Engineer: The target is the bacterial UPF0301 protein DRQ39_01985, possibly a single domain of it. The site in question is a patch of strands and neighbouring loops, and the binder is a nanobody.

Target sequence: MAISLKNHFLIAMPSLNDTFFYHSVIYLCEHDDEGAMGLIINRPTQIMLDELLAHININCDSAPPKTTPILFGGPVQKSQGLVLHDSAGNWNSSKQISDHIFLTTSTDILKTIGTDEGPKHTLVALGYAGWGAGQLEQEIADNSWLTVAANDDILFHTPSKQRWQAAATLLGIDINLISDMVGHA

Starting nanobody: QWQLVESGGGLVQAGGSLRLSCTASGFSIFLSIMGWYRQTAGNEREWVAFINLNGDTKYADSVKGRFTISRDNAKNTVYLQMNSLKPEDTAVYYCATIKYYHSGGVVKEIYWGQGTPVTVSS

Co-folded model of the target and the binder:
């Protein structure tokens, strides 16, 4: 594999009609010769953060308002919680992805959200997207995905429903018009 | 290239304890589901334990309460602490990485280490 797409967005092309990935934006957390792993970042669920915290018996009085929906991160291990965030804290299971972005899979981070010791910005997802060896590279070669270096503003400051178009705009593309561009010489 | 290398197997008396280690190279275990399986002669490999990304564990009924799986992501290593060993625990123990991905549905693949033999004498 010549170039890792870790810390990139994958932007589903409009022609991709897969049930899980239609009009999706994926933040790619890992990409190597053995495969890839990422989180869909534009698919909110009906589960709110406070509902998730109650389900796992975390009670945090200083947490921010719990109206933030949990994201559907992908079809693999749909009950696995994953947190993208901007804190270099000491979490039990955490890895730095970029200069500013961390992925935490342990639940200890959840009780710190909204406190001075916790991350300032978070995305909480259930489940993830996974690719086997060579699979993502083939899907890109088949024009299923556009790729672009990730942007913190899209991750943390852009409403989830706008992220698909916002990521395409990083490439100078109006993604809703892409079929017209392909169909005309 | 990647590999999983088990260590810590050997001969132990019934009632004793043994700690197996499995160190990965060529990939990080941080986003991997890790497990242990075992195999006796003439039988298929049987699942023993696994540990998820978040540290959650699950055990086969035959070892529950006696075995503990753990992971140390900084050392890229997974462990199996085996206590109160019985002659029935005699087997070759295999470390495994368990990968799930989508391909028309969710697909499970298991990648194996070389195995480490454990013999429990009465």
């Amino acid at each position: 594999m010549a170039i890792s797409l870790k810390n990139h967005f994958l932007i589903a092309m409009p022609s991709l009609n897969d049930t899980f990935f239609y009009h999706s934006v994926i933040y790619l957390c890992e990409h190597d010769d053995e495969g890839a792993m990422g989180l869909i970042i534009n698919r909110p669920t009906q589960i709110m953060l406070d509902e998730l915290l109650a389900h796992i018996n975390i009670n945090c009085d200083s947490a921010p308002p719990k109206t933030t929906p949990i994201l559907f991160g992908g079809p693999v291990q749909k009950s696995q919680g994953l947190v993208l965030h901007d804190s270099a804290g000491n979490w039990n299971s955490s890895k730095q992805i970029s200069d500013h972005i961390f992925l935490t899979t342990s639940t200890d981070i959840l009780k710190t959200i909204g406190t001075d010791e916790g991350p300032k910005h978070t995305l909480v997802a259930l489940g993830y997207a996974g690719w086997g060896a060579g699979q993502l590279e083939q899907e890109i070669a088949d024009n299923s995905w556009l790729t672009v270096a990730a942007n913190d503003d899209i991750l943390f400051h852009t409403p989830s429903k706008q992220r698909w178009q916002a990521a395409a705009t990083l490439l100078g593309i109006d993604i809703n018009l892409i079929s017209d561009m392909v169909g005309h010489a | 290239q990647w590999q999983l290398v088990e260590s810590g197997g050997g001969l132990v008396q019934a009632g004793g304890s043994l700690r197996l280690s499995c160190t990965a190279s060529g990939f990080s275990i941080f986003l991997s589901i890790m497990g242990w399986y075992r195999q006796t002669a003439g039988n298929e490999r049987e699942w023993v334990a696994f540990i998820n990304l978040n540290g959650d564990t699950k055990y086969a009924d035959s070892v529950k309460g006696r075995f503990t799986i753990s992971r140390d992501n900084a050392k890229n290593t997974v462990y199996l602490q085996m206590n109160s060993l019985k002659p029935e625990d005699t087997a070759v123990y295999y470390c495994a990485t368990i990968k799930y991905y989508h391909s028309g549905g969710v697909v499970k693949e298991i990648y194996w280490g070389q195995g480490t033999p454990v013999t429990v004498s009465s």

Analyst: Every structure and binding outcome here comes from prediction, with nothing measured. Numbering runs sequentially along each chain rather than by an antibody scheme. The starting nanobody, our first running best, has no reliable placement on the target.

Engineer: The first step is N54D, in CDR2. Does it strengthen or weaken the complex?

Analyst: Weakens it, by prediction. The swap turns a neutral amide into a negative charge, but neither version docks convincingly, so contacts cannot explain the result.

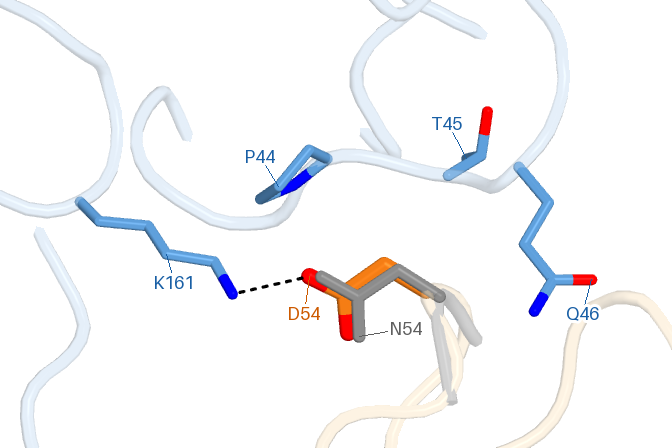
N54D near target Pro44, Thr45, Gln46 and Lys161, with the old binder overlaid on the new pose, the old side chain gray, the new one orange and target residues blue. These views use one predicted model apiece and draw its polar contacts as dashes; the text goes by what most predictions agree on, which may be fewer bonds.

Engineer: Classify N54V as affinity-enhancing, affinity-reducing or neutral.

Analyst: Affinity-reducing, as modelled. With a branched, nonpolar valine there, the placement is still uncertain. The start remains the running best.

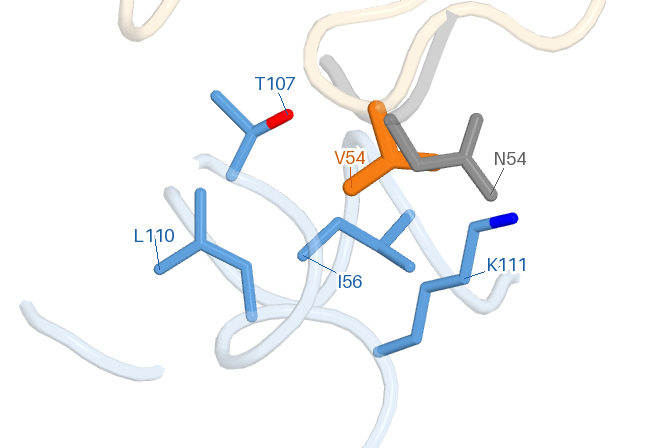
N54V near target Ile56, Thr107, Leu110 and Lys111, with the old binder overlaid on the new pose.

Engineer: Is binding diminished with H102Y, in CDR3?

Analyst: Yes, predicted binding is diminished, and the swap is dropped. Tyrosine offers a larger ring, but there is no trustworthy pose in which to interpret it.

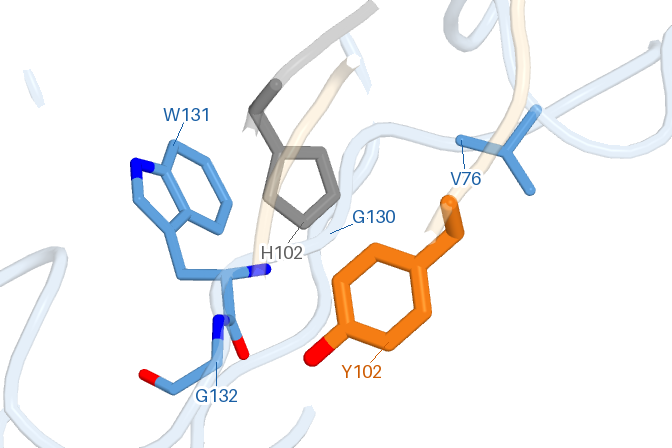
H102Y near target Val76, Gly130, Trp131 and Gly132, with the old binder overlaid on the new pose.

Engineer: Does L31F, in CDR1, strengthen or weaken the complex?

Analyst: Strengthens it in the prediction, making this the running best. The nanobody now has a defined pose, with its Phe31 against target Cys29, Glu30, Met37 and Lys95. The broad ring probably covers these strand residues better than leucine, since even glutamate and lysine have nonpolar stems to lean on.

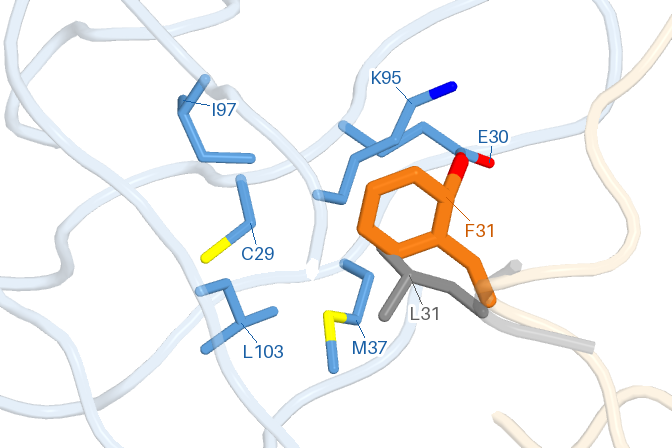
L31F with target Cys29, Glu30, Met37 and Lys95.

Engineer: How would you classify K99S+Y101V, both in CDR3?

Analyst: Strongly affinity-reducing, by prediction. Binder Lys99 only grazes target Glu34, while binder Tyr101 lies against target Gly130, Trp131 and Gly132. With both shortened, the pose becomes unreliable. Losing the ring may matter, as may losing the charge, but this step cannot separate them.

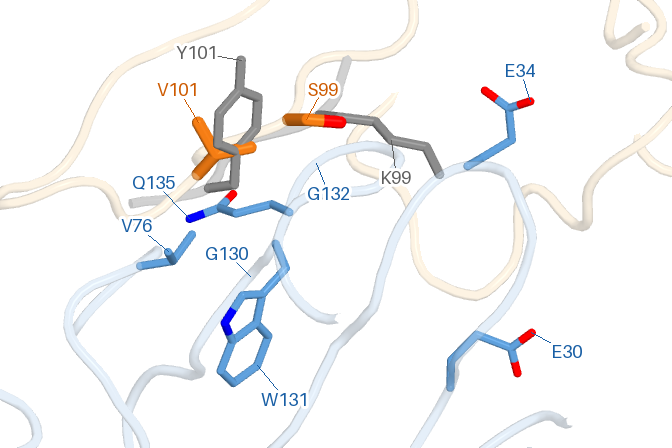
K99S+Y101V with target Glu34, Gly130, Trp131 and Gly132.

Engineer: Is binding diminished with F30Q, in CDR1?

Analyst: Yes, greatly, as computed. Binder Phe30 nestles among target Ser93, Ser94, Lys95, Leu103 and Thr105, and with glutamine no dependable pose remains. A flexible polar side chain seems a poor substitute for that flat, nonpolar surface.

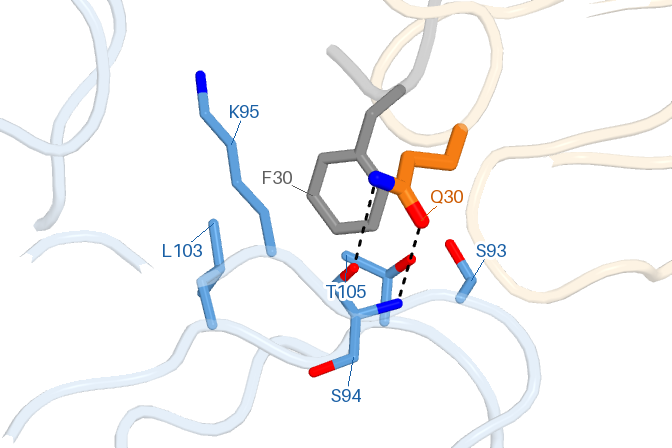
F30Q with target Ser93, Ser94, Lys95, Leu103 and Thr105.

Engineer: Does N54G strengthen or weaken the complex?

Analyst: Strengthens the modelled complex, so it joins L31F in the running best. Binder Asn54 rests on target Gln80, whereas glycine just brushes target Gln80, Thr105 and Ser106. Removing the side chain may relieve crowding or let CDR2 bend more comfortably.

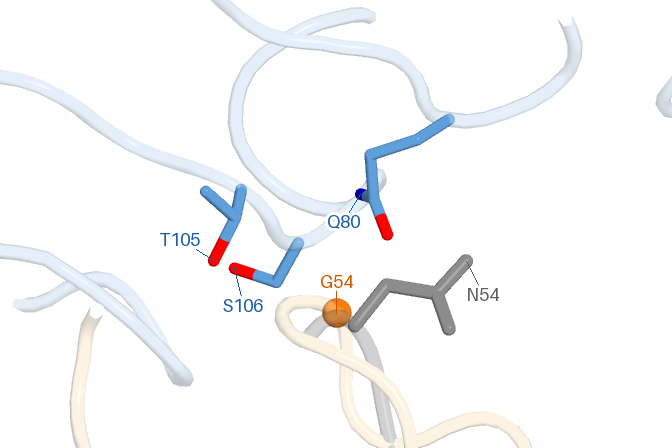
N54G with target Gln80, Thr105 and Ser106.

Engineer: Is G54A affinity-enhancing, affinity-reducing or neutral?

Analyst: Affinity-reducing, in the prediction. Alanine keeps faint contact with target Gln80 and Thr105 but not Ser106. That even a methyl group costs something suggests a need for glycine's small size or backbone freedom, and glycine stays.

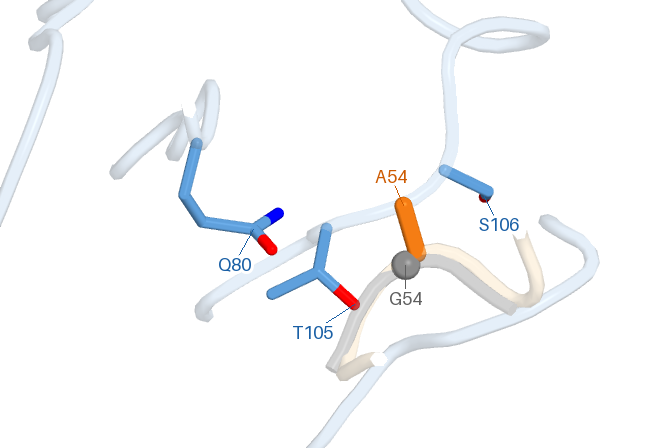
G54A with target Gln80, Thr105 and Ser106.

Engineer: Is binding diminished in the Y101L variant?

Analyst: Yes, it is expected to fall. Leucine still meets target Trp131 and Gly132 but loses tyrosine's contact with Gly130. Binder His102 also trades target Phe20 for Trp131. New hydrogen bonds, from binder His102 to the target Gly130 backbone and from the binder Gly54 backbone to target Gln80, do not compensate. Glycines leave backbone exposed, which probably suits a flat ring better than a branched chain.

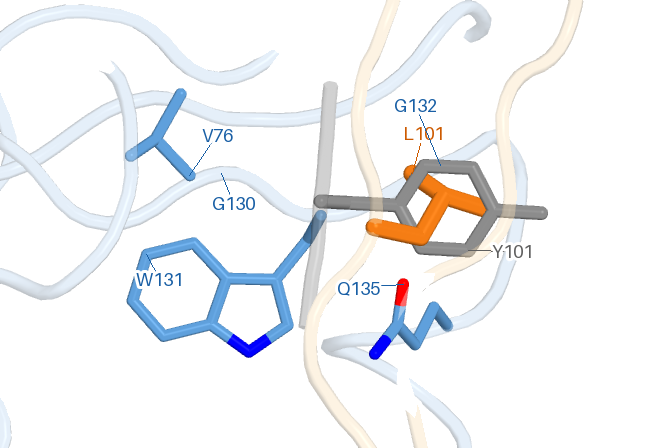
Y101L with target Gly130, Trp131 and Gly132.

Engineer: Does G54H strengthen or weaken the complex?

Analyst: Weakens it severely, by prediction. Glycine's light contacts with target Gln80, Thr105 and Ser106 give way to an uncertain placement of the whole nanobody. There is plausibly no room for a ring here.

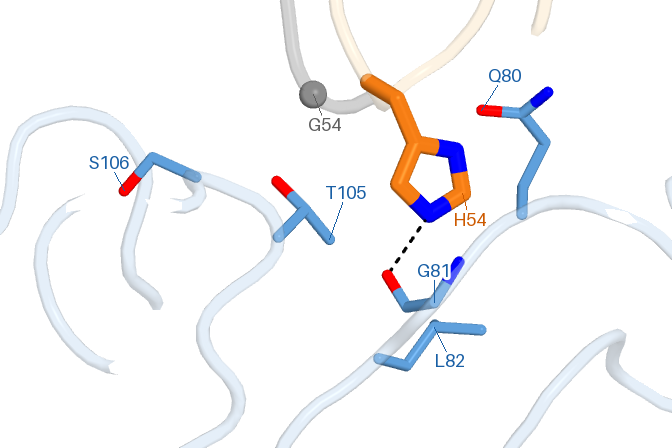
G54H with target Gln80, Gly81, Leu82, Thr105 and Ser106.

Engineer: Classify H102Y, this time on top of L31F+N54G.

Analyst: Affinity-enhancing, as modelled, and it enters the running best. Binder His102 sits against target Phe20, Phe21 and Pro75, while its backbone hydrogen-bonds to target Gln135 and the Gly130 backbone. Tyrosine keeps all that and reaches target Asp18, adding packing and a hydrogen bond, though binder Val106 loses touch with target Pro75. The same swap fares worse on the starting nanobody, so its extra reach may pay only once the pose is settled.

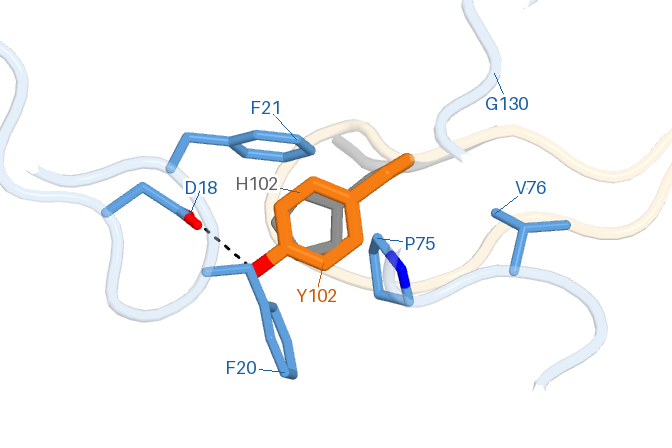
H102Y with target Asp18, Phe20, Phe21, Pro75 and Gly130.

Engineer: Is binding diminished with F30N?

Analyst: Yes, predicted binding drops sharply. Of phenylalanine's broad contact, asparagine keeps only a glancing touch on target Lys95. Binder Phe31 exchanges target Met37 for Leu103, and hydrogen bonds vanish from the binder Leu53 backbone to target Gln80 and from binder Asn73 to target Ser93. Together with F30Q, this suggests that the ring anchors its surroundings.

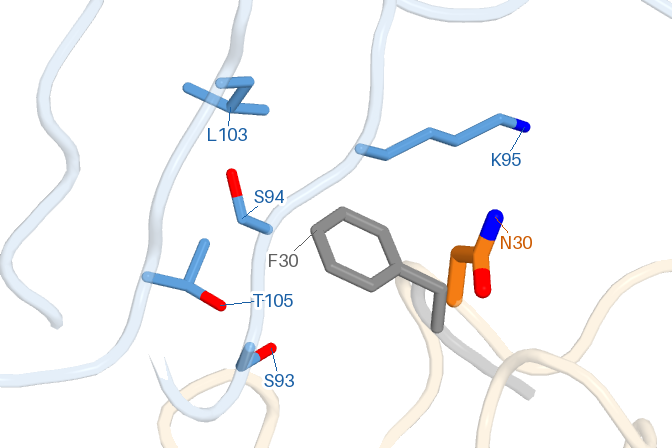
F30N with target Ser93, Ser94, Lys95, Leu103 and Thr105.

Engineer: Does S32H+S103D, spanning CDR1 and CDR3, strengthen or weaken the complex?

Analyst: Strengthens it, as computed, and both swaps carry forward. Binder position 32 makes no consistent target contact either way. At binder position 103, serine skims target Gln135, a helix residue, and aspartate packs against it. That fuller polar contact may help, but neither swap is tested alone, so the credit belongs to the pair.

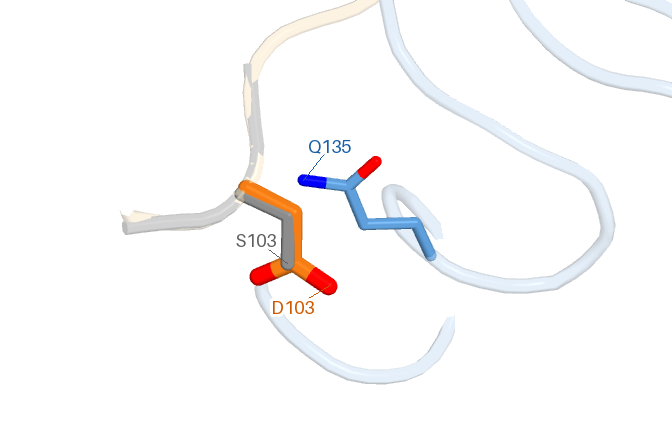
S103D with target Gln135.

Engineer: How would you classify G54E+Y111F?

Analyst: Strongly affinity-reducing, by prediction. Beforehand, binder Gly54 lightly touches target Gln80, Thr105 and Ser106, and Tyr111 in CDR3 grazes target Glu34. Afterwards there is no credible pose. Crowding by glutamate would fit the other swaps at position 54, although the lost tyrosine hydroxyl could contribute.

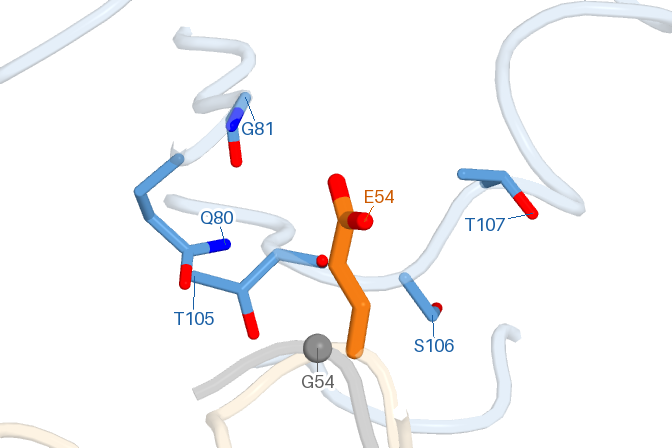
G54E near target Gln80, Thr105 and Ser106, with the variant overlaid on the earlier design's pose.

Engineer: Is binding diminished with Y100W, in CDR3?

Analyst: No, predicted binding is about the same. Tryptophan rests on target Val76 and Gln77 just as tyrosine does. Binder Lys99 gains a salt bridge to target Glu34 without a clear net benefit, so the running best keeps tyrosine.

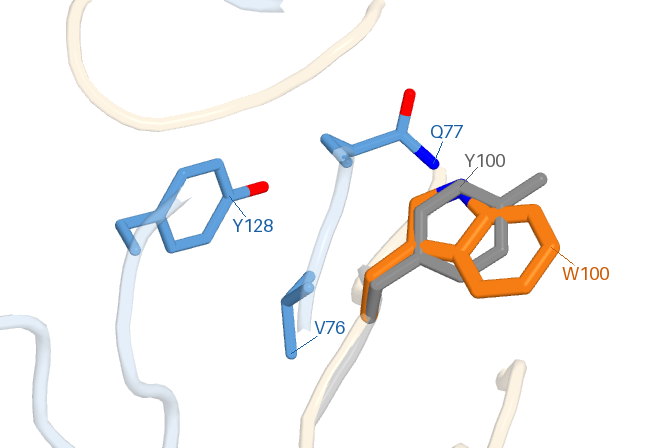
Y100W with target Val76, Gln77 and Tyr128.

Engineer: Does L53I+Y100P strengthen or weaken the complex?

Analyst: Weakens the modelled complex. In CDR2, isoleucine retains leucine's packing on target Gln80 and Thr105 and adds Tyr128. Its backbone still hydrogen-bonds to target Ser93 and Thr105, but no longer to Gln80. Binder Pro100 keeps target Val76 and loses Gln77. Both new residues restrict the backbone, so either could be straining its loop.

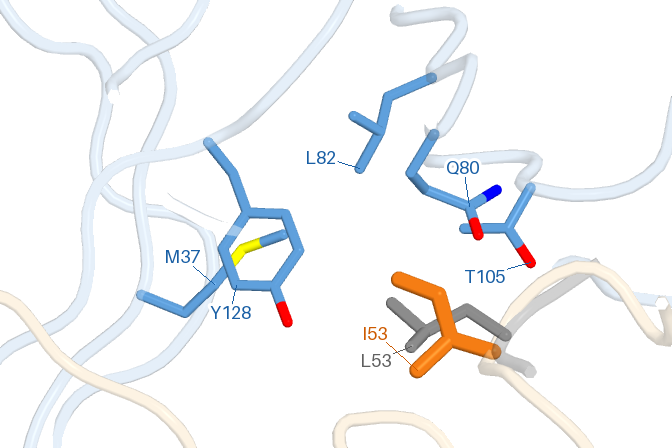
L53I with target Gln80, Thr105 and Tyr128.

Engineer: Classify Y101F as affinity-enhancing, affinity-reducing or neutral.

Analyst: Neutral, as predicted, leaving the running best unchanged. Phenylalanine covers target Gly130, Trp131 and Gly132 as tyrosine does. Set beside Y101L, this implies that the ring matters more than the hydroxyl.

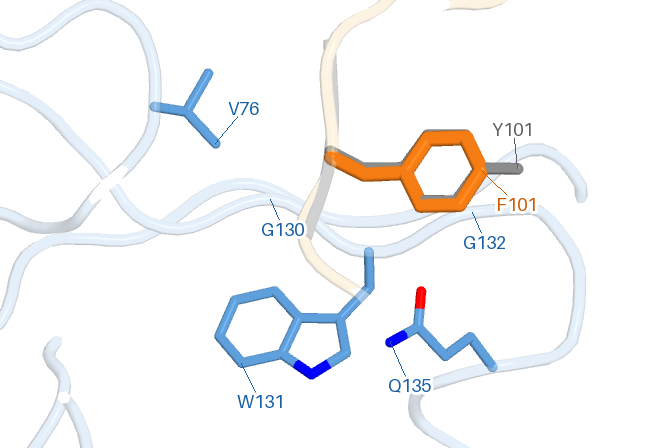
Y101F with target Gly130, Trp131 and Gly132.

Engineer: Is binding diminished in the Y100Q variant?

Analyst: No, computed binding is essentially level, and the swap is not kept. Glutamine preserves the contacts with target Val76 and Gln77, and the salt bridge from binder Lys99 to target Glu34 appears again. This stretch of target loop apparently needs no aromatic partner.

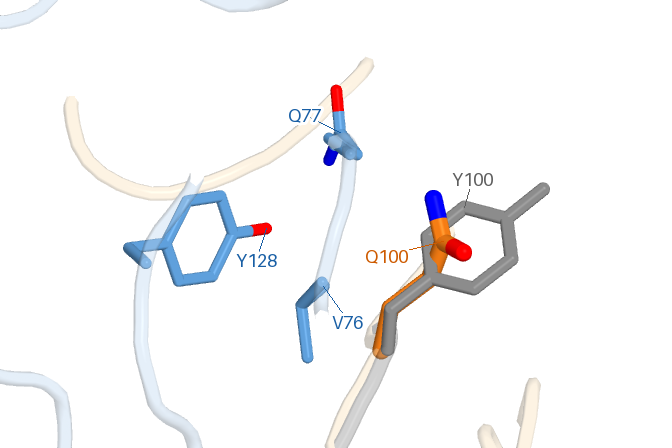
Y100Q with target Val76, Gln77 and Tyr128.

Engineer: Which variant ranks best overall?

Analyst: The one carrying L31F+S32H+N54G+H102Y+S103D. It ranks far above the start, and its interface is predicted with confidence.

Its sequence: QWQLVESGGGLVQAGGSLRLSCTASGFSIFFHIMGWYRQTAGNEREWVAFINLGGDTKYADSVKGRFTISRDNAKNTVYLQMNSLKPEDTAVYYCATIKYYYDGGVVKEIYWGQGTPVTVSS

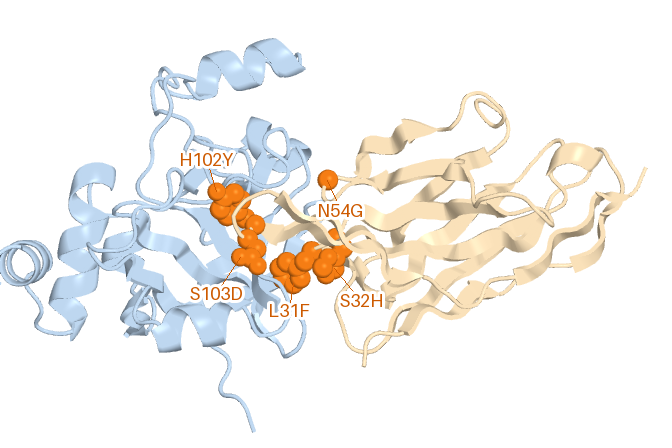
The whole final complex, with the target pale blue, the binder pale orange and side chains that differ from the start as orange spheres.

Engineer: So what does this target want from a binder?

Analyst: The predictions favor aromatic rings in two areas. In CDR1, Phe30 and Phe31 cover the strands around target Lys95. In CDR3, tyrosine or phenylalanine at 101 lies over target Gly130 to Gly132, while binder Tyr102 meets target Phe20, Phe21 and Pro75 and hydrogen-bonds to Asp18.

In CDR2 they favor glycine at 54 beside Leu53, whose backbone bonds to target Gln80, Ser93 and Thr105. Binder His32 and Asp103 are favored as a pair, and position 100 accepts tyrosine, tryptophan or glutamine. Supporting contacts, never tested singly, run from binder Trp2 and Lys99 to target Glu34, binder Ile33 to target Gln77, and binder Asn73 to target Ser93.

On the binder, the predictions argue against polar amides at 30, leucine at 31 or 101, and adding a side chain at 54. They also disfavor K99S+Y101V and L53I+Y100P, though those are judged only as pairs.